# Nanobody mutations at the surface of an ABM domain-containing protein

The binder covers a largely helical surface of an ABM domain-containing protein from Alphaproteobacteria. Small and aliphatic side chains lie among charged and polar ones along one helical stretch, bordered by further helical residues, a loop and a strand.

Target sequence: MFLVVFRNRKRADIDAVAYARDAQAMEVLAKAQPGFLSFKSYASEDGEVVALSEWADEASARAWGRHAEHAPIQATGRAAYYESYTLFTCDSPRIHEWTLAPVKDV

Starting nanobody (VHH) sequence: QVQLQESGGGLVQPGGSLRLSCIASGRTDRIEFIGWFRQVPGKERTFVSGILLSVDYTYYVNSVKGRFTISRDRAKNTVYLQMNSLKPEDTAVYYCAAFTKGENPAYWGQGTQVTVSS

In silico complex, binder last:
């Protein structure tokens, strides 16, 4: 599994409707890519956003990166929407999953 | 729960035009985005053009901007791709895909062949 983390801040005066529209379209296109596993984003109270995407392997994530770079959405988004961002990638992250078990009578 | 059927492919000379159609049926009320993708044998399926149905906003990859136009007819549940000024590099199988709200996988049509031969 290959993890991509996109930590970003938006420009102060962006068109929020246009951003939401373009972000939705980018998420849709990512879901169509071979090797896509999951996507989730989180916003902090100070406006910083962290988006996590999971891919079957690094090749799948890189292929998506190449398609996204040539898509008109990606070119517009970087210049028009973001003040700054940091992209983290991690191949084969260590994963520990825990789930609260159902309550038992015994 | 969504079925898609493409039509309108064929053989055309360079500089020619084709209009592809994608008819959606089934639970179409949850579709948020319809896109056209194309695939050359031995290569990955790639995005061409799409439409966000809530606002009818359209997207194009740079290689087809100014040549291809996506549109829809709500009454017929049909999305069109008008392909003008066709080039040999546009030769591919063209697929329609529908994306529903939530995390459901995409629904794909069977594909329609477009061949641009000199």
């Amino acid at each position: 599994m290959f993890l991509v983390v996109f930590r970003n801040r938006k420009r102060a005066d962006i068109d929020a409707v246009a951003y939401a529209r373009d972000a939705q379209a980018m998420e849709v296109l990512a879901k169509a890519q071979p090797g896509f596993l999951s996507f989730k984003s989180y916003a902090s109270e100070d406006g910083e956003v962290v988006a996590l995407s999971e891919w079957a392997d690094e090749a799948s994530a890189r292929a998506w990166g190449r398609h996204a770079e040539h898509a008109p959405i990606q070119a517009t988004g970087r210049a028009a929407y973001y003040e700054s961002y940091t992209l983290f990638t991690c191949d084969s992250p260590r994963i520990h999953e825990w789930t609260l078990a159902p309550v038992k009578d015994v | 729960q969504v079925q898609l059927q493409e039509s309108g492919g064929g053989l055309v000379q360079p500089g020619g035009s084709l209009r592809l159609s994608c008819i959606a049926s089934g639970r179409t009320d949850r579709i948020e985005f319809i896109g056209w993708f194309r695939q050359v044998p031995g290569k990955e399926r790639t995005f061409v053009s799409g439409i966000l149905l809530s606002v009818d906003y359209t997207y194009y990859v740079n290689s087809v901007k100014g040549r291809f136009t996506i549109s829809r007819d709500r009454a017929k549940n049909t999305v069109y791709l008008q392909m003008n000024s066709l080039k040999p590099e546009d030769t591919a199988v063209y697929y329609c895909a529908a994306f529903t709200k939530g995390e459901n996988p995409a629904y794909w049509g069977q594909g329609t062949q477009v061949t641009v031969s000199s």

Residues are numbered sequentially along each chain, without an antibody numbering scheme. All structures, and all gains, losses and neutral effects, are computed rather than measured. Each mutant is built on, and compared with, the working design, the best obtained up to that point. Mutated residues always belong to the binder.

## CDR1 and CDR2 along the target helix

Threonine in place of Leu52 is predicted to be a loss for binding. This CDR2 leucine rests against target Arg21 and Gln24, whereas threonine keeps no stable contact. The shorter, more polar side chain probably cannot reach their aliphatic portions. The starting sequence remains the working design.

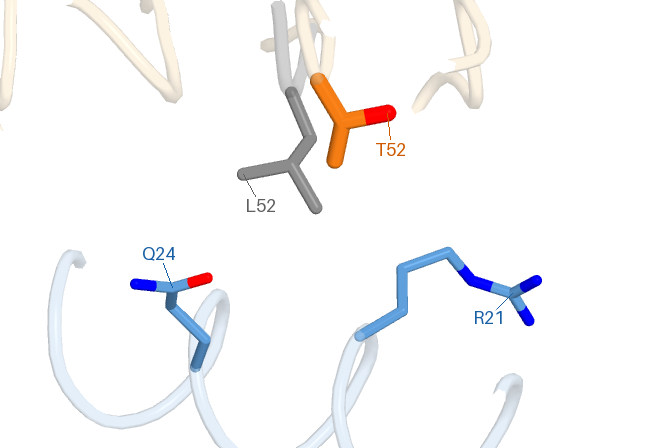
Threonine in place of Leu52 near target Arg21 and Gln24, with the old side chain gray, the new one orange and target residues blue. Each close-up shows one of several predicted models, with close polar atoms joined by dashes; the description keeps to bonds found in a majority of the models.

If methionine in place of Phe33, phenylalanine in place of Leu52 and arginine in place of Tyr59 are introduced, the predicted verdict for binding is severe impairment. In the working design, Phe33 of CDR1 covers target Val28 and Leu29. Tyr59 of CDR2 hydrogen-bonds to target Arg21 (including its backbone) and Asp22, and lies against Ala25 and Ile73. The mutant cannot be placed reliably on the target, so the damage cannot be traced to one mutation. None is kept.

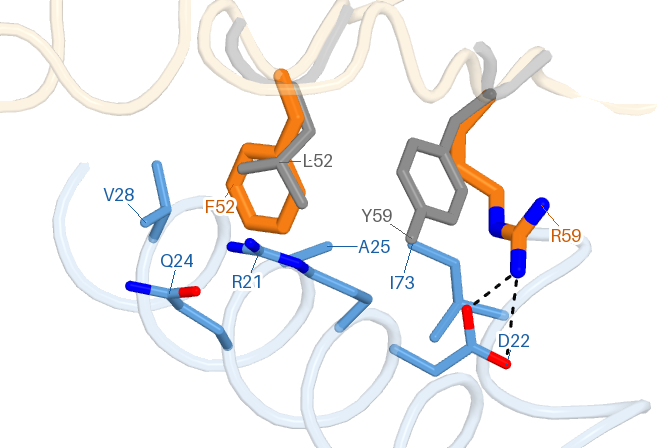
Arginine in place of Tyr59 and phenylalanine in place of Leu52, with target Arg21, Asp22, Gln24, Ala25, Val28 and Ile73.

## CDR3 and the neighboring loops

Judged against the working design, the mutant with histidine in place of Phe99 has a predicted hold that is neither firmer nor looser. This CDR3 phenylalanine touches target Val28 and Ala32. Histidine retains only Val28, and binder Phe37 also loses Ala32. A smaller flat ring appears to be an adequate substitute, but it is not adopted.

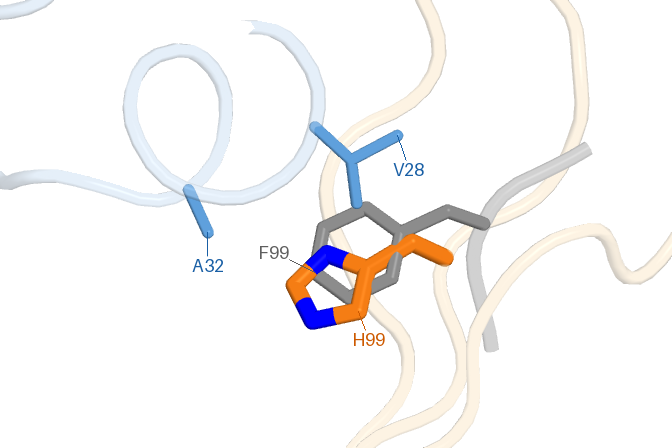
Histidine in place of Phe99, with target Val28 and Ala32.

Alanine in place of Thr58, valine in place of Thr100 and proline in place of Ala106 are together a predicted gain for binding. None of the original residues has a stable target contact, and among the replacements only Pro106 grazes the target, at Lys31. Binder Val55 gains contact with target Arg21, while framework Thr46 leaves target His67. These shifts explain little. Proline may stiffen CDR3, but its effect is not isolated. All three mutations enter the working design.

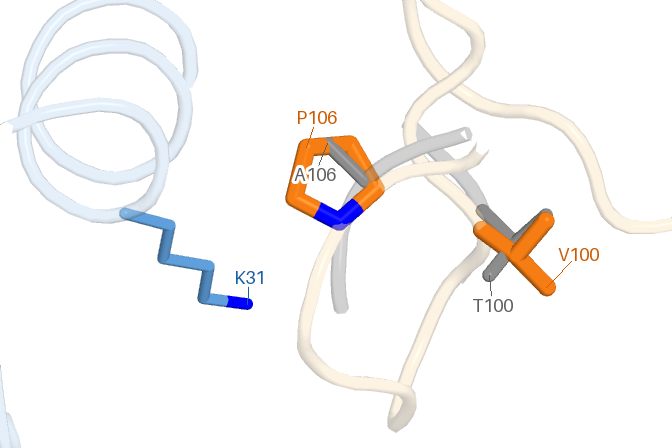
Proline in place of Ala106 and valine in place of Thr100, with target Lys31.

If methionine in place of Phe33, lysine in place of Leu52 and leucine in place of Phe99 are introduced, the computed verdict for binding is severe impairment. No dependable binding geometry emerges. The mutant removes both rings that cover target Val28 and puts a positive charge near target Arg21, and either change could contribute. It is discarded.

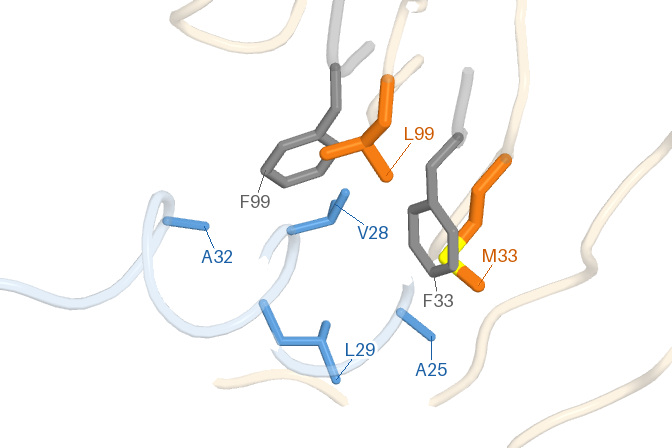
Leucine in place of Phe99 and methionine in place of Phe33, with target Ala25, Val28, Leu29 and Ala32.

## Around target Arg21 and Gln24

Against the working design, the mutant with isoleucine in place of Glu32, arginine in place of Tyr57 and alanine in place of Tyr59 has a much looser predicted hold. Binder Glu32 ordinarily hydrogen-bonds to target Gln24 and touches Val28, while Tyr57 leans on target Arg21. The mutant's position is unresolved, but isoleucine and alanine side chains cannot supply the hydrogen bonds of those they replace, and Arg57 may repel Arg21. The set is dropped.

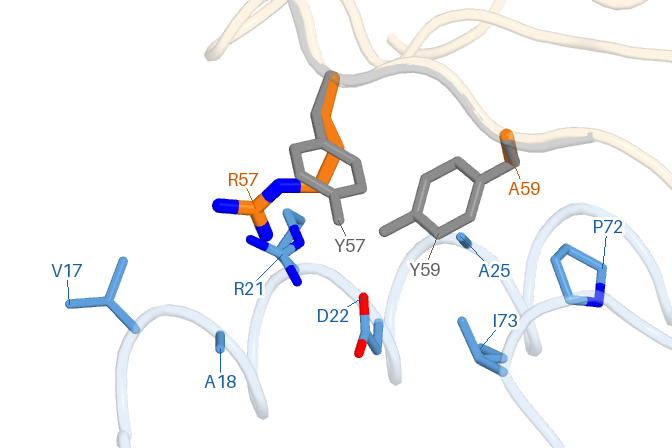
Alanine in place of Tyr59 and arginine in place of Tyr57, superimposed on the working design's pose, with target residues including Arg21, Asp22, Ala25 and Ile73.

Histidine in place of Glu32, isoleucine in place of Tyr59 and isoleucine in place of Phe99 are jointly a predicted loss for binding. His32 only brushes target Gln24 and Val28. Ile59 keeps target Ala25 but neither Ile73 nor the tyrosine's hydrogen bonds, and Ile99 exchanges target Ala32 for Lys31. Binder Phe33 also loses target Leu29, and Leu52 shifts from Arg21 to Ala25. New contacts by binder Thr46 and Pro106 apparently do not compensate, and the working design stands.

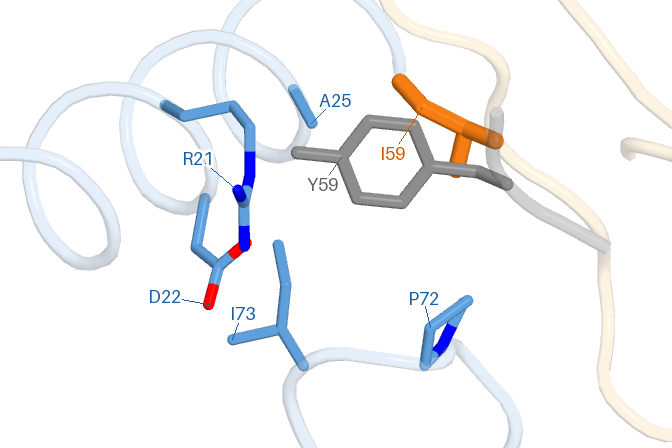
Isoleucine in place of Tyr59, with target Arg21, Asp22, Ala25, Pro72 and Ile73.

If methionine is introduced in place of Leu52, the predicted verdict for binding is essentially no change. Methionine keeps target Gln24 and trades Arg21 for Ala25, while binder Tyr57 forms a hydrogen bond to Arg21. Together with the threonine result, this suggests that the position needs nonpolar reach more than leucine's exact shape. Leucine is retained.

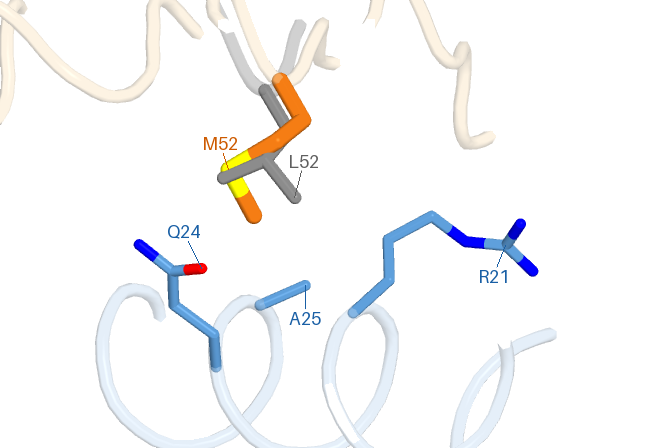
Methionine in place of Leu52, with target Arg21, Gln24 and Ala25.

Relative to the working design, the mutant with leucine in place of Phe33, valine in place of Leu52 and phenylalanine in place of Tyr59 has a far looser modelled hold. It yields no trustworthy placement. Although each mutation looks conservative, together they remove the ring over target Val28 and Leu29, shorten residue 52 and delete the hydroxyl near target Arg21 and Asp22. Hydrophobicity alone seems insufficient, and the mutant is set aside.

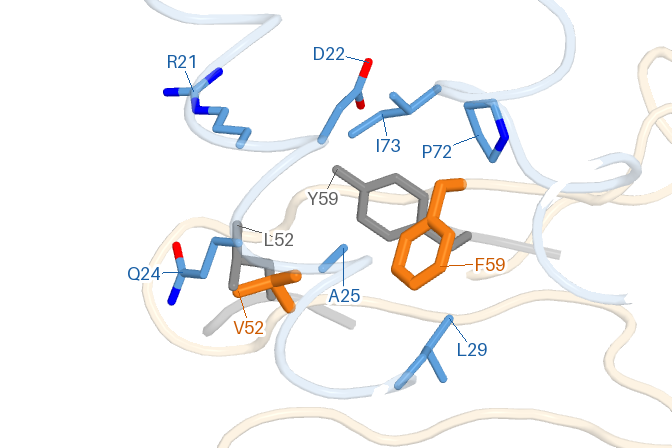
Phenylalanine in place of Tyr59 and valine in place of Leu52, with target residues including Arg21, Asp22, Gln24, Ala25 and Ile73.

Leucine in place of Glu32, arginine in place of Leu52 and serine in place of Tyr57 are together predicted to be a large loss for binding. The complex is too uncertain to assign new contacts. Leucine cannot reproduce the glutamate's hydrogen bond to target Gln24, and target Arg21 would face a like charge while losing a neighboring ring. None of these mutations is carried forward.

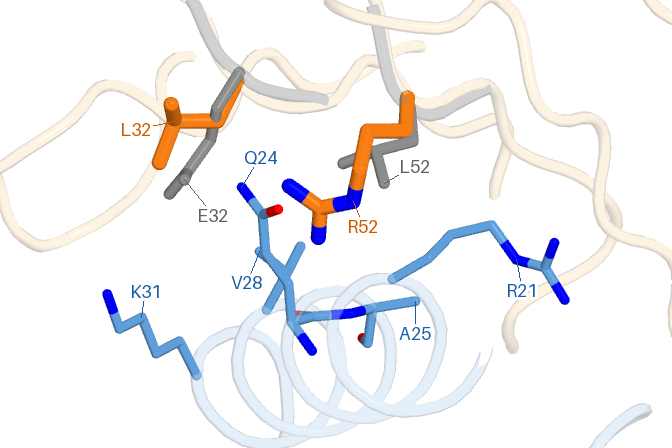
Arginine in place of Leu52 and leucine in place of Glu32, overlaid on the working design's pose, with target Arg21, Gln24, Ala25, Val28 and Lys31.

## The CDR1 and CDR3 margins

If glycine is introduced in place of Arg30, the expected verdict for binding is no appreciable change. Neither residue makes a stable target contact, consistent with a CDR1 position outside the interface. Binder Tyr57 again gains a hydrogen bond to target Arg21, with no evident benefit. Arg30 stays.

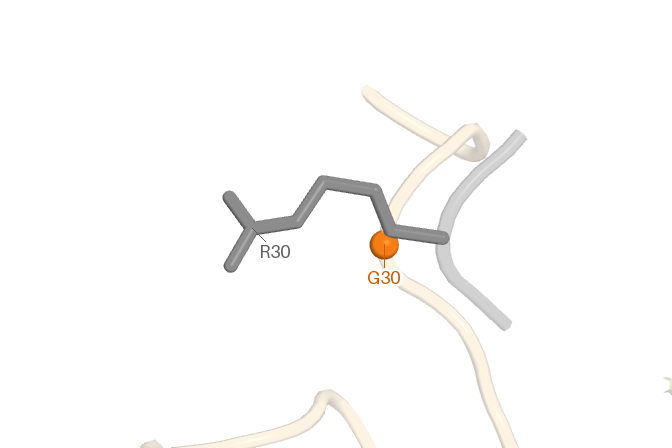
Glycine in place of Arg30, with no target residue close enough to be drawn.

Judged against the working design, the mutant with arginine in place of Pro105 has a firmer predicted hold. Proline makes no stable target contact, and arginine only skims target Lys31. Nearby in CDR3, however, the backbone of Glu103 now hydrogen-bonds to Lys31, and Asn104 reaches target Phe36. The Tyr57 hydrogen bond to target Arg21 also appears, as it does in neutral mutants. Removing the proline's constraint may let CDR3 settle more closely against the target. This mutant becomes the working design.

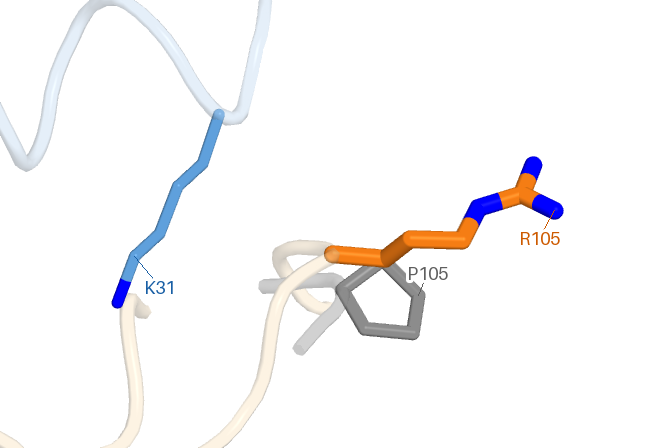
Arginine in place of Pro105, with target Lys31.

## The CDR2 tyrosines and CDR3 contacts

Phenylalanine in place of Tyr57, leucine in place of Tyr59 and glutamate in place of Asn104 are jointly a large predicted loss for binding. Phe57 still lies against target Arg21, and Leu59 against Ala25 and Ile73, but the tyrosines' hydrogen bonds are gone. Asn104 contacts target Phe36 and hydrogen-bonds to the backbone of Leu37, whereas Glu104 only brushes that region. Binder Pro106 also loses target Ala32. Since much of the packing survives, the lost polar contacts are a plausible cause. The mutant is not kept.

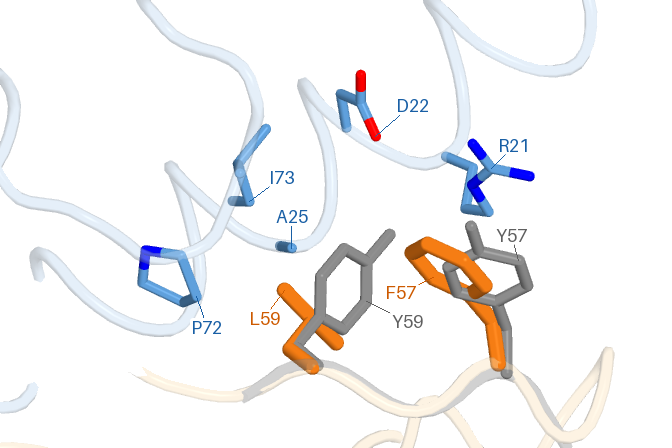
Leucine in place of Tyr59 and phenylalanine in place of Tyr57, with target Arg21, Asp22, Ala25, Pro72 and Ile73.

If isoleucine is introduced in place of Val100, the computed verdict for binding is no real change. Both side chains make only glancing contact with target Lys31, so the extra carbon seems to have little to engage. Valine remains.

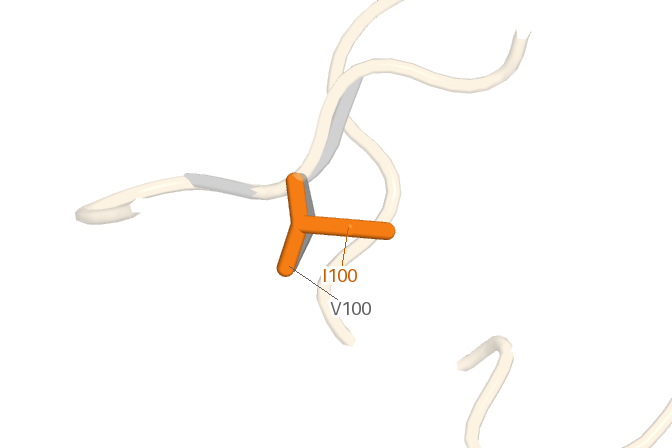
Isoleucine in place of Val100, with no target residue near enough to be shown.

Compared with the working design, the mutant with tryptophan in place of Phe99 has a much looser predicted hold. Tryptophan preserves the contacts with target Val28, Lys31 and Ala32 and adds a hydrogen bond to the Val28 backbone. However, binder Glu32 loses its salt bridge to Lys31, and Asn104 loses both target Phe36 and the Leu37 backbone. The larger ring probably displaces its neighbors, at a cost exceeding the local gain. Phe99 is retained.

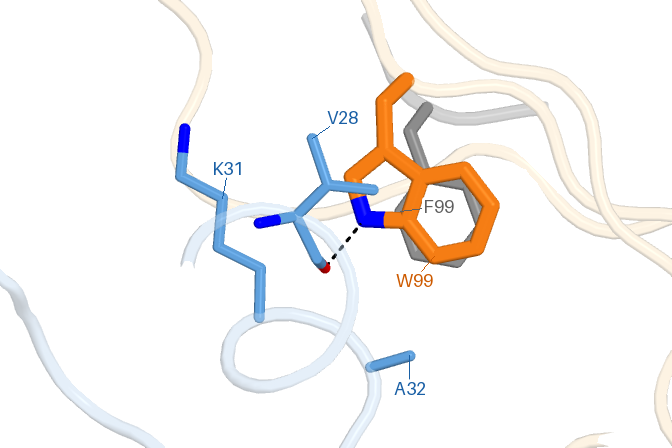
Tryptophan in place of Phe99, with target Val28, Lys31 and Ala32.

Arginine in place of Phe33, phenylalanine in place of Tyr59 and valine in place of Pro106 are together expected to be a large loss for binding. No reliable complex is obtained. The mutations bring a charge to the nonpolar patch at target Val28 and Leu29, remove the Tyr59 hydroxyl and replace a proline that now rests on target Lys31 and Ala32. Their effects cannot be separated, and all are discarded.

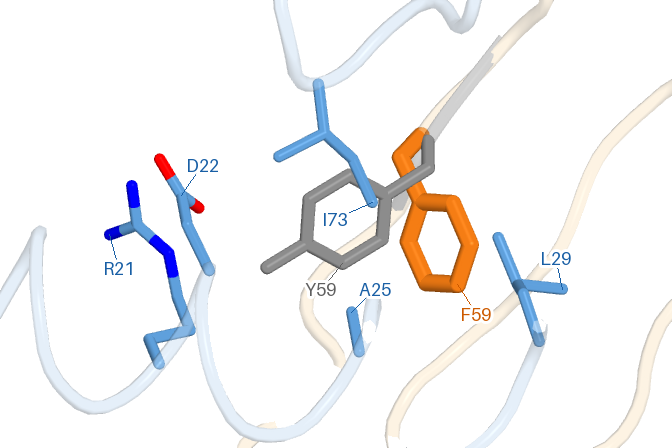
Phenylalanine in place of Tyr59, superimposed on the working design's pose, with target Arg21, Asp22, Ala25, Leu29 and Ile73.

If histidine in place of Val55, serine in place of Tyr57 and glutamate in place of Phe99 are introduced, the predicted verdict for binding is severe impairment. His55 and Ser57 still touch target Arg21, but both residue 57 and the unchanged Tyr59 lose their hydrogen bonds to it. Glu99 keeps target Val28 and Lys31, forming no salt bridge, and loses Ala32. Binder Phe33 leaves target Leu29, although Leu52 gains Ala25 and Val28. A carboxylate may be poorly suited beside Val28, but it is not tested alone. The working design is unchanged.

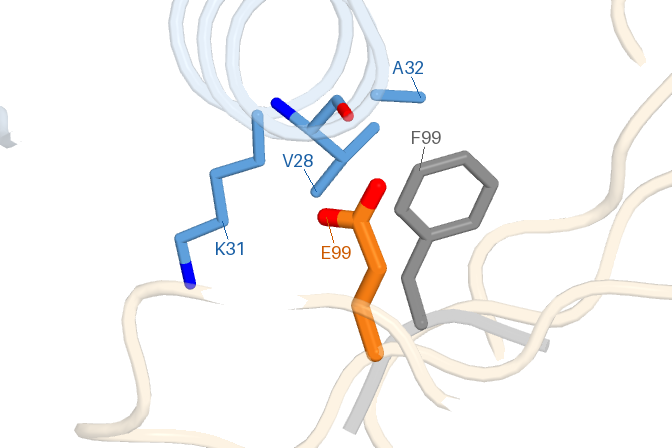
Glutamate in place of Phe99, with target Val28, Lys31 and Ala32.

## The complete interface

The best design carries alanine in place of Thr58, valine in place of Thr100, arginine in place of Pro105 and proline in place of Ala106. It is predicted to bind far better than the starting nanobody, with moderate confidence in the modelled interface.

Final sequence: QVQLQESGGGLVQPGGSLRLSCIASGRTDRIEFIGWFRQVPGKERTFVSGILLSVDYAYYVNSVKGRFTISRDRAKNTVYLQMNSLKPEDTAVYYCAAFVKGENRPYWGQGTQVTVSS

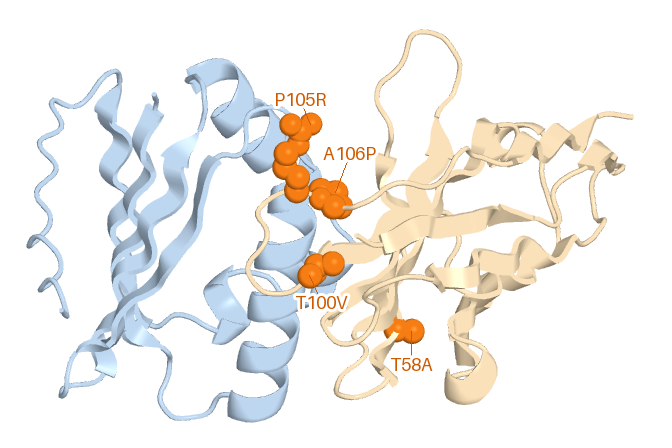
The whole final complex, with the target pale blue, the binder pale orange and side chains that differ from the start as orange spheres.

The predictions favor a nonpolar center over target Val28, Leu29 and Ala32, supplied by binder Phe33 and Phe99 and supported by framework Phe37, Phe47 and Trp108. Position 99 appears to suit a modest flat ring, phenylalanine or histidine, while position 52 suits leucine or methionine.

Around this center, they favor hydrogen-bonding side chains: binder Tyr57 and Tyr59 toward target Arg21, Tyr59 also toward Asp22, Glu32 toward Gln24 and Lys31, and Asn104 toward the Leu37 backbone. Every mutant altering binder Glu32, Phe33, Tyr57, Tyr59 or Asn104 fares worse, although none of these positions is changed alone.

The predicted gains come from positions that initially lack stable target contacts, chiefly in CDR3, where Arg105 and Pro106 accompany a closer fit around target Lys31. The predictions argue against tryptophan at 99, threonine at 52, and combinations that strip the central rings or the surrounding hydrogen bonds.